On centromere protein M, the binder covered a hydrophobic stretch of helix bordered by charged side chains, along with the end of a neighboring helix and a segment near the C terminus. The binder itself was a 64-residue minibinder that faced this surface with two helices.

Target sequence: MAGVLRSCGAWNVDSVISFLIVATGQLCDKVFEVIQGSTRNRKYLIAVHKCESVSDILRSKPDLHVDFVVFAFDGRISHHVSEVEKNISLLDEFFIISGRACLVNCYGSPNTMGLMGHTANRLRDRYCLRLLSANVYNSEGLKNLGDRILNLAEALMGVNSGVPDLNMLTLL

Starting binder sequence: SSPRERLRREYLHQIATIERQLRTAKQYKKRTGKNTKKVRKLERVLKRTYRILLRQYRRIFLGQ

Modelled complex:
Amino acid sequence: MAGVLRSCGAWNVDSVISFLIVATGQLCDKVFEVIQGSTRNRKYLIAVHKCESVSDILRSKPDLHVDFVVFAFDGRISHHVSEVEKNISLLDEFFIISGRACLVNCYGSPNTMGLMGHTANRLRDRYCLRLLSANVYNSEGLKNLGDRILNLAEALMGVNSGVPDLNMLTLL
Amino acid sequence: SSPRERLRREYLHQIATIERQLRTAKQYKKRTGKNTKKVRKLERVLKRTYRILLRQYRRIFLGQ
Repeated sequence: MAGVLRSCGAWNVDSVISFLIVATGQLCDKVFEVIQGSTRNRKYLIAVHKCESVSDILRSKPDLHVDFVVFAFDGRISHHVSEVEKNISLLDEFFIISGRACLVNCYGSPNTMGLMGHTANRLRDRYCLRLLSANVYNSEGLKNLGDRILNLAEALMGVNSGVPDLNMLTLL
Repeated sequence: SSPRERLRREYLHQIATIERQLRTAKQYKKRTGKNTKKVRKLERVLKRTYRILLRQYRRIFLGQ
């Protein structure tokens, strides 16, 4: 039986904050590149990893330290949506409940309405994850996406907090 | 702002974060139908942490 991607939990000033990008096809490379490009202006060390399936990580890199997971998809493509749900099922529930994961709909904008918006919103609501939307096929949409993802992760993880944060949750 | 005010804001931020996480756990169970051993353990830890943070906040900033 395949295991689940476990939260490794602890990070500190001497640790690298590790991101895992999960997306099929060219979206994986696109999101990886924008996040990687945004890391140079951060006050902490960031490692960015990518995969098309969480199963691949569980098989090939079972000891990989992962602090935050980004699920990227094109809401127009039903196969992308089903793969996201499959990959979410392989996460330790701690990632979801603690807010250590997010969704990126790679075709929409914040104002996207209609069927595409409904599909992405259904994923957000069912799995209780934050949702970002950006048109990654447009250079303007890509320009801000890396920073939007990193800013969201920082807020959710409390990276800049001076109080010993909720590390107690990582003892699970 | 002062170090004491900064600490107060950080406590309030962590308390709000735990409240959100408790709401998320409740919603996750309702929407997915999953009430697994892991989810129940997470809820117990969240509730315990919440009580500790509230007690510390009251002691430090409210004189209780």

All structures and binding effects here were computed from models of the complex, not measured. In each round, a script mutated the incumbent, the best design so far, and the variant was ranked against it. Mutations always refer to the binder.

Round 1 tried Y28R, on the first helix, where the tyrosine lay against the target's E93 and I96. The predicted loss was large, and the variant could not be placed reliably on the target. A flexible, charged arginine probably could not replace the ring's broad contact, even with a glutamate nearby.

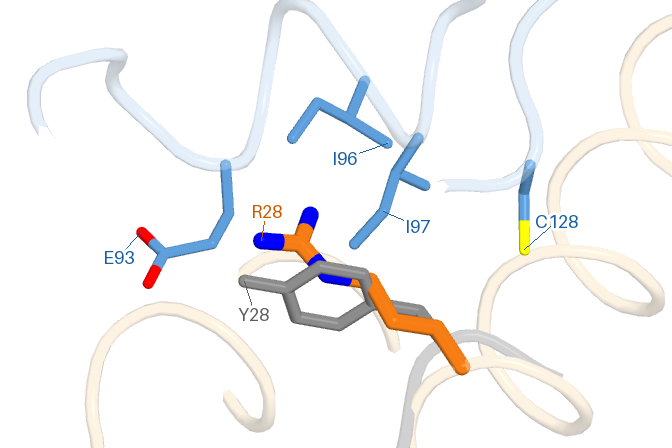
Y28R laid onto the earlier pose near target E93 and I96, with the old side chain gray, the new one orange and target residues blue. Only one of the repeated predictions is pictured each time, with dashes for its possible hydrogen bonds; the description keeps to bonds found in a majority of the models.

In round 2, T32D replaced a first-helix threonine that only grazed the target's R126. It was computed to be highly unfavorable, leaving no trustworthy binding arrangement. So faint a contact does not explain the result.

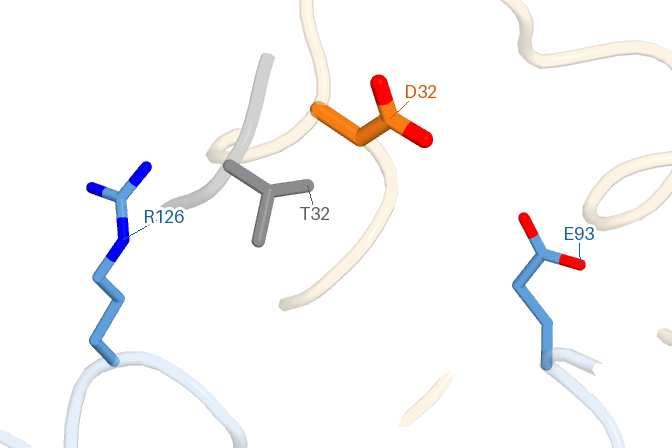
T32D laid onto the earlier pose, with target E93 and R126.

Round 3 paired E10V and T24M on the first helix. The glutamate touched the target's V163, and the threonine its I97 and C128. By the model, this variant was far less likely to bind. Its position was uncertain, and neither mutation could be blamed separately.

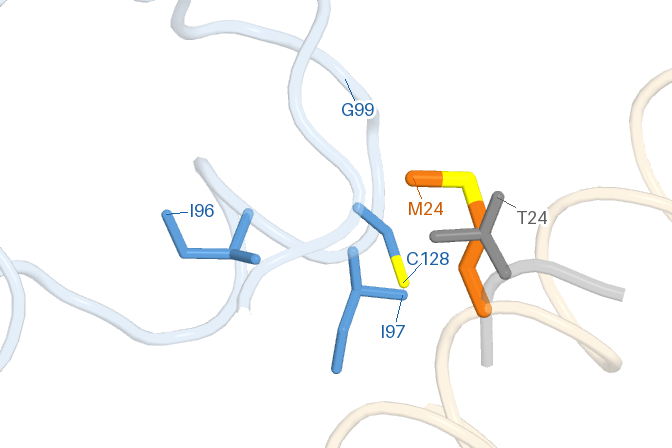
T24M with target I96, I97 and C128.

Round 4 moved to the second helix with L42K, where the leucine rested against target E93 and F94. The change was predicted to be severely damaging. No convincing complex formed, plausibly because a lysine's charge is costly to bury beside a phenylalanine.

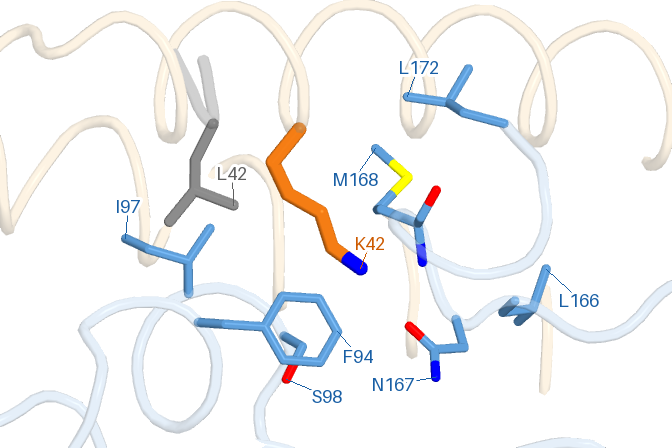
L42K with target F94, I97 and M168.

Round 5 combined T24I, at the threonine touching target I97 and C128, with L46V, at a second-helix leucine that brushed I97. The predicted effect was negative. The binder shifted, I24 added the target's I96, V46 met its L169, and further contacts appeared elsewhere. The added contacts did not amount to a better fit, and they leave the loss unexplained.

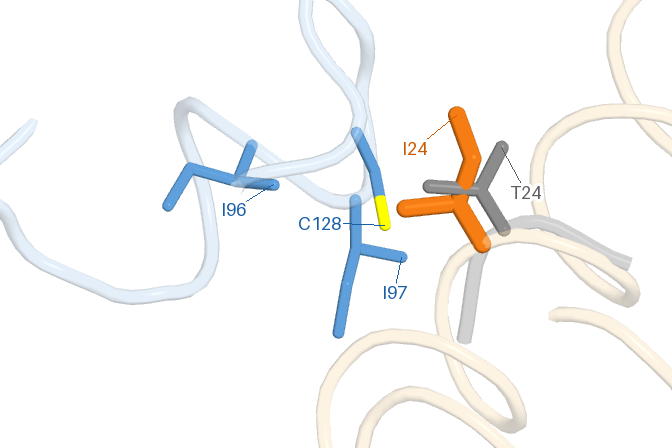
T24I with target I96, I97 and C128.

Round 6 tested Q21Y. This first-helix glutamine lay against target I97 and S98 and hydrogen-bonded to the S98 backbone. A large predicted gain made the variant the incumbent. In a shifted pose, the tyrosine kept contact with S98 and formed a hydrogen bond to the target's R100. A rigid ring with a polar tip may suit this border between hydrophobic and charged surface.

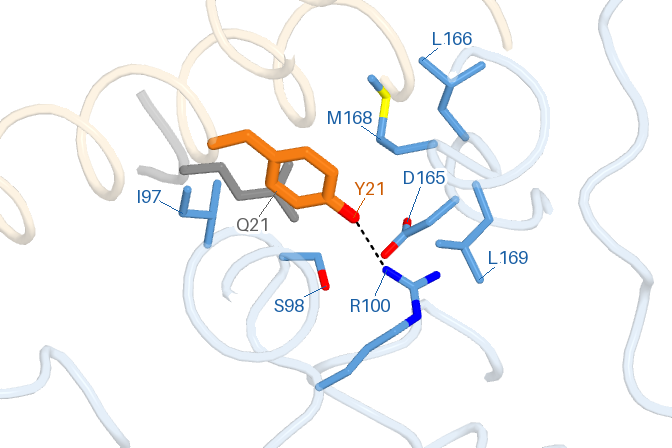
Q21Y with target I97, S98 and R100.

In round 7, L46Y enlarged a leucine that now touched the target's M168. The prediction hardly changed, and the incumbent stayed. The binder moved and the tyrosine met target I97 instead, apparently an even trade.

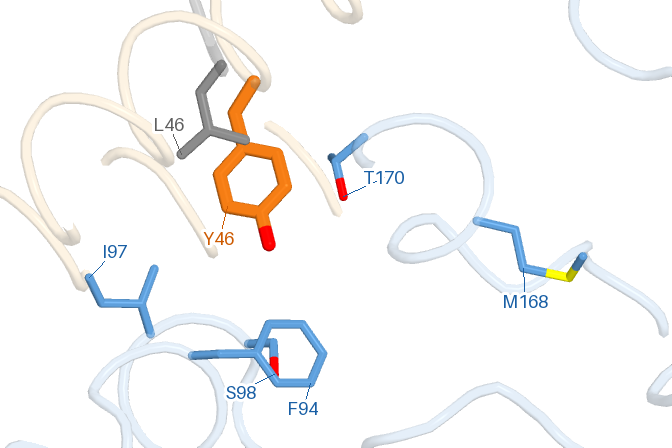
L46Y with target I97 and M168.

Round 8 made A25R, at a first-helix alanine sitting against target I97. The predicted effect was strongly negative, with no dependable placement of the binder. Alanine lets a helix approach closely, and there was probably no room for a long, charged side chain.

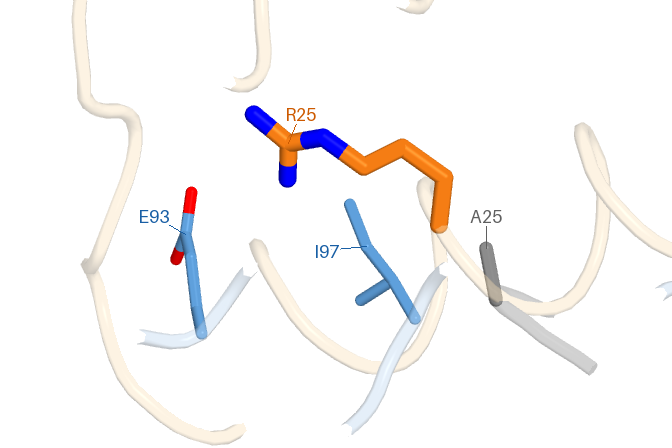
A25R with target E93 and I97.

Round 9 brought L42T and T49Y to the second helix. The leucine contacted target F94, while the threonine scarcely reached target L171. Together they were computed to be unfavorable. As the pose shifted, T42 touched the target's F94 and I97, and Y49 its L166 and L169. A smaller, more polar residue may have covered F94 poorly, though the tyrosine could also have been responsible.

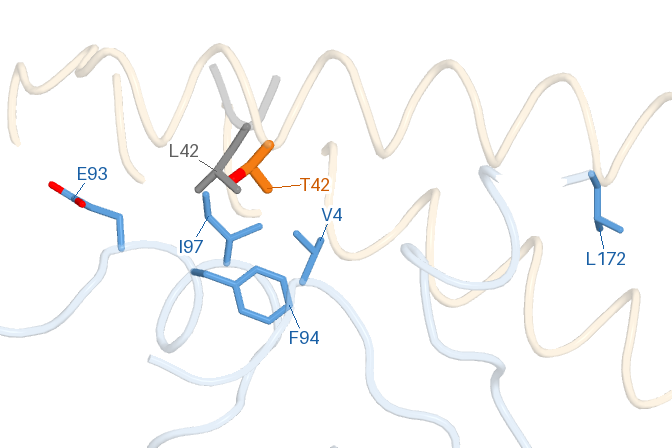
L42T with target F94 and I97.

Round 10 tried Y21T, replacing the tyrosine that engaged target S98 and R100. The result was a predicted loss. The threonine touched only the target's I97, and the binder slid, gaining contacts at target V163 and D165 while its T32 left R126. Threonine was presumably too short to reach R100.

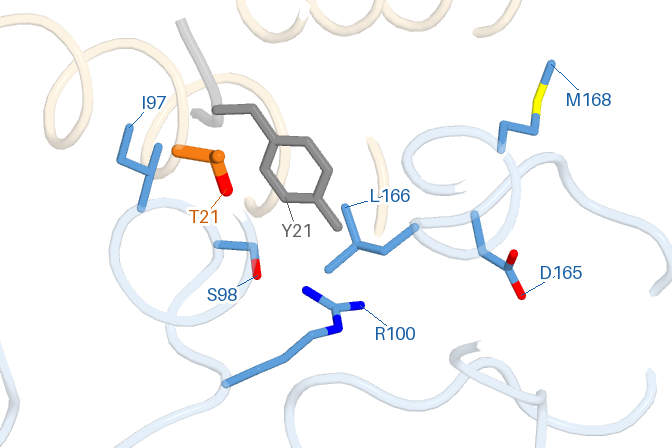
Y21T with target I97, S98 and R100.

In round 11, T32E changed a threonine that in this incumbent nestled against target R126 and Y127. Binding became far less likely, by the model, which could not settle on a complex. Both acids had now fared badly here despite the nearby arginine, suggesting that the spot suits a neutral side chain better than a negative one.

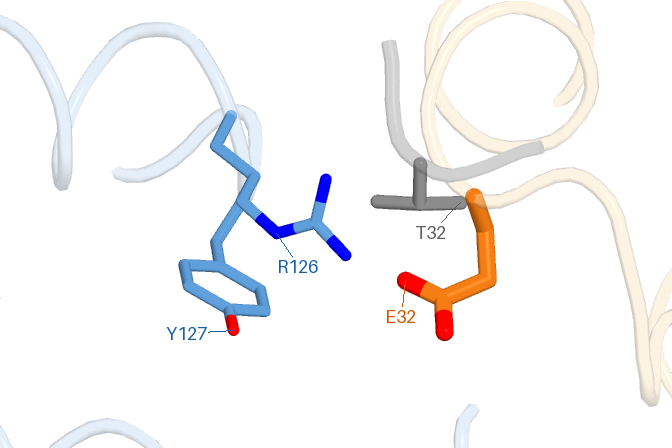
T32E with target R126 and Y127.

Round 12 made L42I, exchanging the leucine against target F94 for its isomer. This was predicted to be advantageous and was carried forward. The isoleucine touched both F94 and I97 of the target. Branching closer to the backbone probably improved the fit while keeping the position hydrophobic.

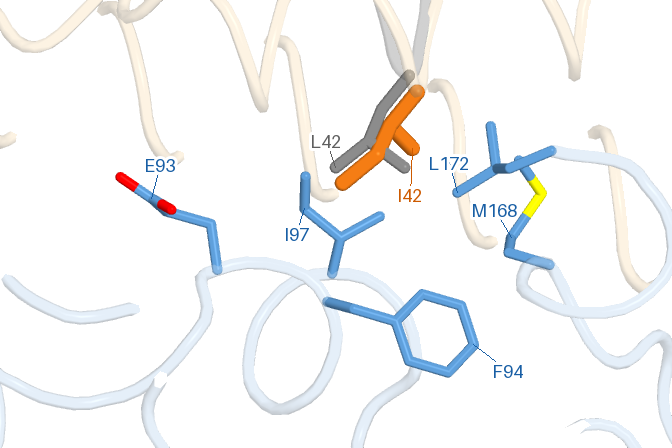
L42I with target F94 and I97.

Round 13 tested H13M, at a first-helix histidine lying against target V163. It was computed to be about neutral and was not kept. Methionine touched the same valine, so either side chain seemed able to cover it.

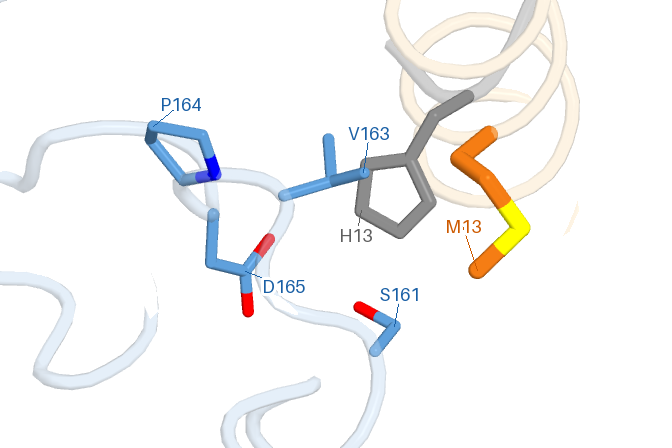
H13M with target V163 and D165.

Round 14 joined E10W with K38R. The glutamate now only skimmed target V163, and the second-helix lysine formed a salt bridge with target D92. The pair gave a predicted gain, and both entered the incumbent. W10 settled against V163, while R38 kept the salt bridge, touched target E93 and L172, and hydrogen-bonded to the L172 backbone, as the binder's K41 now also did. Tryptophan's broad ring and arginine's extra hydrogen-bond donors could each have helped, but their effects were not separated.

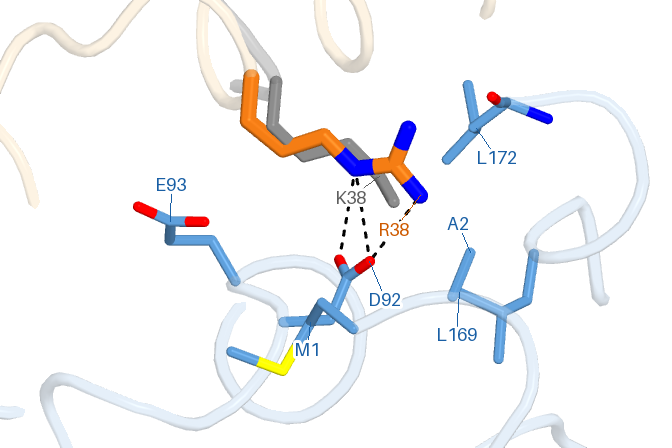
K38R with target D92, E93 and L172.

In round 15, K41R altered the lysine that touched target L172 and bonded to its backbone. The predicted effect was negligible, so the lysine stayed. Arginine kept the contact without the bond, while the backbone of the binder's R31 gained one to target R126, perhaps evening things out.

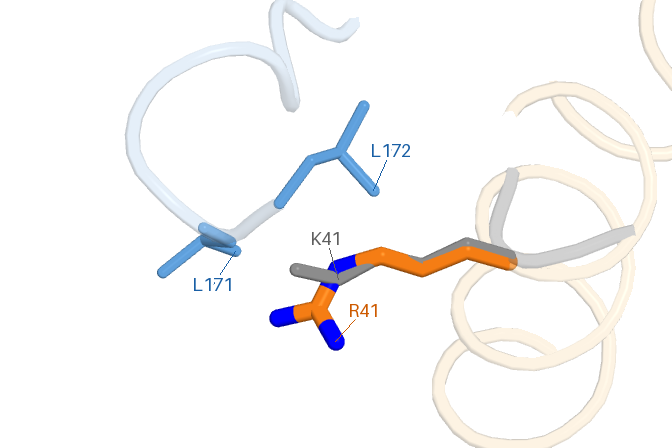
K41R with target L171 and L172.

Round 16 combined Q14N and R31Q on the first helix. The glutamine touched target L166 and bonded to the backbone at P164 and L166, while the arginine lay along target D125 and R126, bonding to the D125 backbone. The pair was predicted to be tolerated, without displacing the incumbent. N14 retained the L166 bond, and Q31 touched R126 and bonded to it through its own backbone. New contacts from W10 to P164 and L166 may have offset those lost by the binder's T17, I18 and R20, including a salt bridge to target D165.

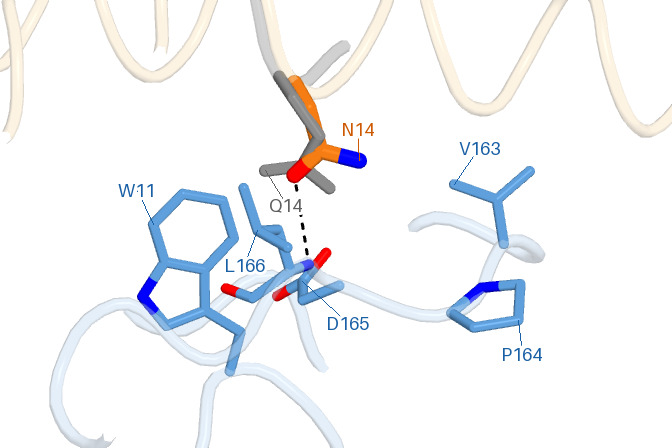
Q14N with target P164, D165 and L166.

Round 17 tried L46A, trimming the leucine beside target M168. There was no clear predicted gain or loss, and the incumbent remained. Alanine still reached M168, the binder's Y21 traded L166 for M168, and K41 lost its bond to L172. With both alanine and tyrosine tolerated, size seemed to matter little at position 46.

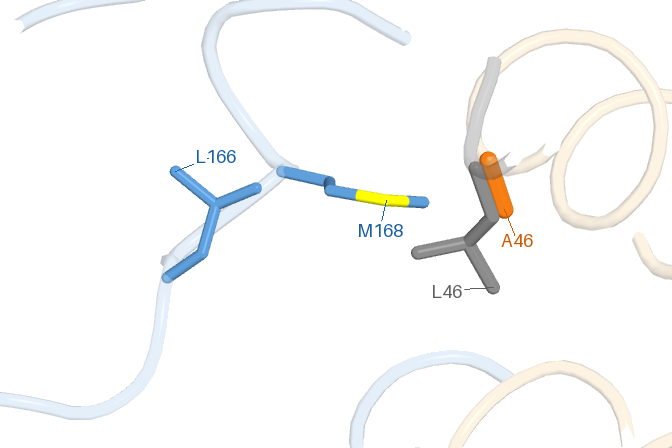
L46A with target L166 and M168.

In round 18, R31S shortened the arginine that contacted target D125 and R126. The variant was about as likely to bind, by the model, and was set aside. Serine touched R126 and bonded to its backbone instead of that of D125, suggesting that several polar side chains can serve here.

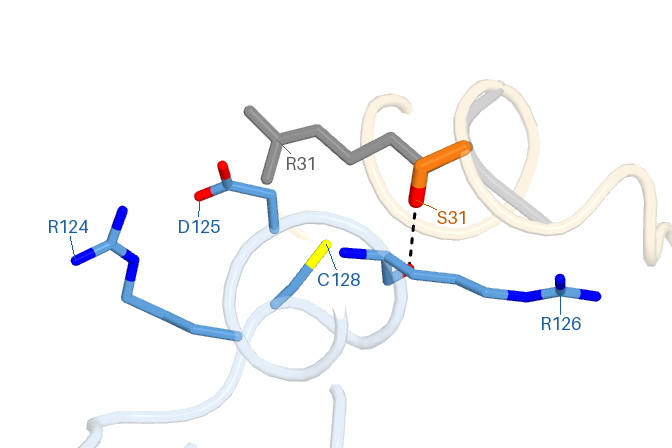
R31S with target D125 and R126.

Round 19 paired Y21Q with V39L. By now the tyrosine touched target F94, I97, S98 and L166, with hydrogen bonds to R100 and the L166 backbone, while the second-helix valine met target E93 and I97. The computed effect was roughly neutral, and neither mutation was kept. Q21 touched just I97 and S98, and L39 preserved the valine's contacts. The binder's Y28 exchanged E93 for I97 and Y127, and its I18 lost L166. Given round 6, this was surprising. The larger leucine or the mutations adopted since may have compensated, but the contacts do not settle it.

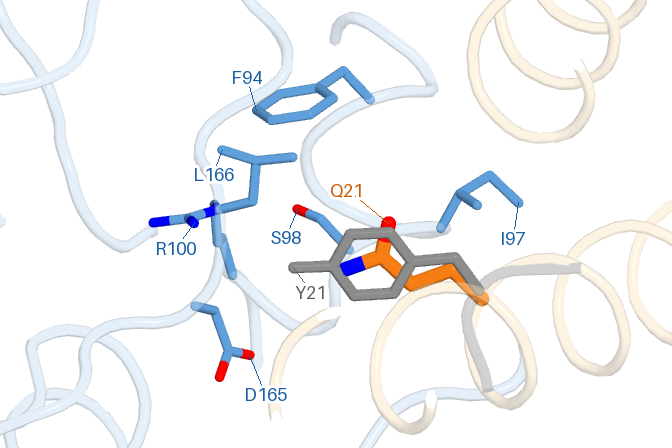
Y21Q with target I97, S98, R100 and L166.

The best design was therefore the one from round 14, carrying E10W, Q21Y, K38R and L42I. It showed a large predicted gain over the start and had a confidently modelled interface.

Final binder sequence: SSPRERLRRWYLHQIATIERYLRTAKQYKKRTGKNTKRVRKIERVLKRTYRILLRQYRRIFLGQ

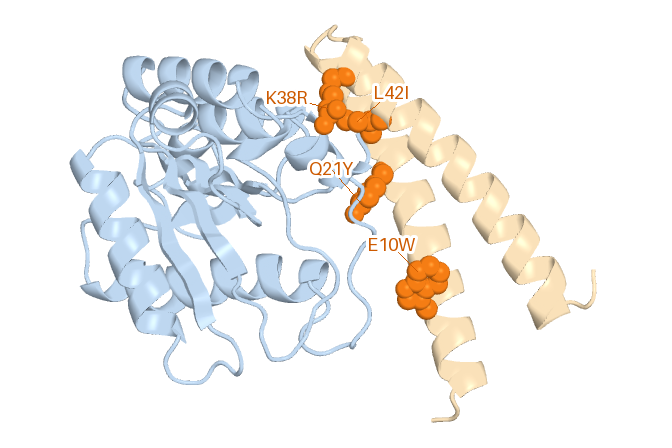
The final complex, with the target pale blue, the binder pale orange and side chains that differ from the start as orange spheres.

The predictions favored a binder that enclosed the target's F94, I96 and I97 with well-fitted, uncharged side chains: a small alanine at 25, an aromatic ring at 28 and a hydrophobic residue at 42, where isoleucine outranked leucine. At binder position 21 they favored a tyrosine reaching target R100, although glutamine did about as well in a later design that also carried V39L. Around this core, they favored W10 and R38 as a pair, one covering target V163 and the other linking D92 to L172.

Binder positions 13, 31, 41 and 46 accepted substitutions with little predicted effect, as did 14 within a pair. The changes to avoid, by the model, were a positive charge at 25, 28 or 42, an acid at 32 and threonine at 21. Larger hydrophobic residues at 24 and threonine at 42 were also suspect, though they were tested only alongside other mutations.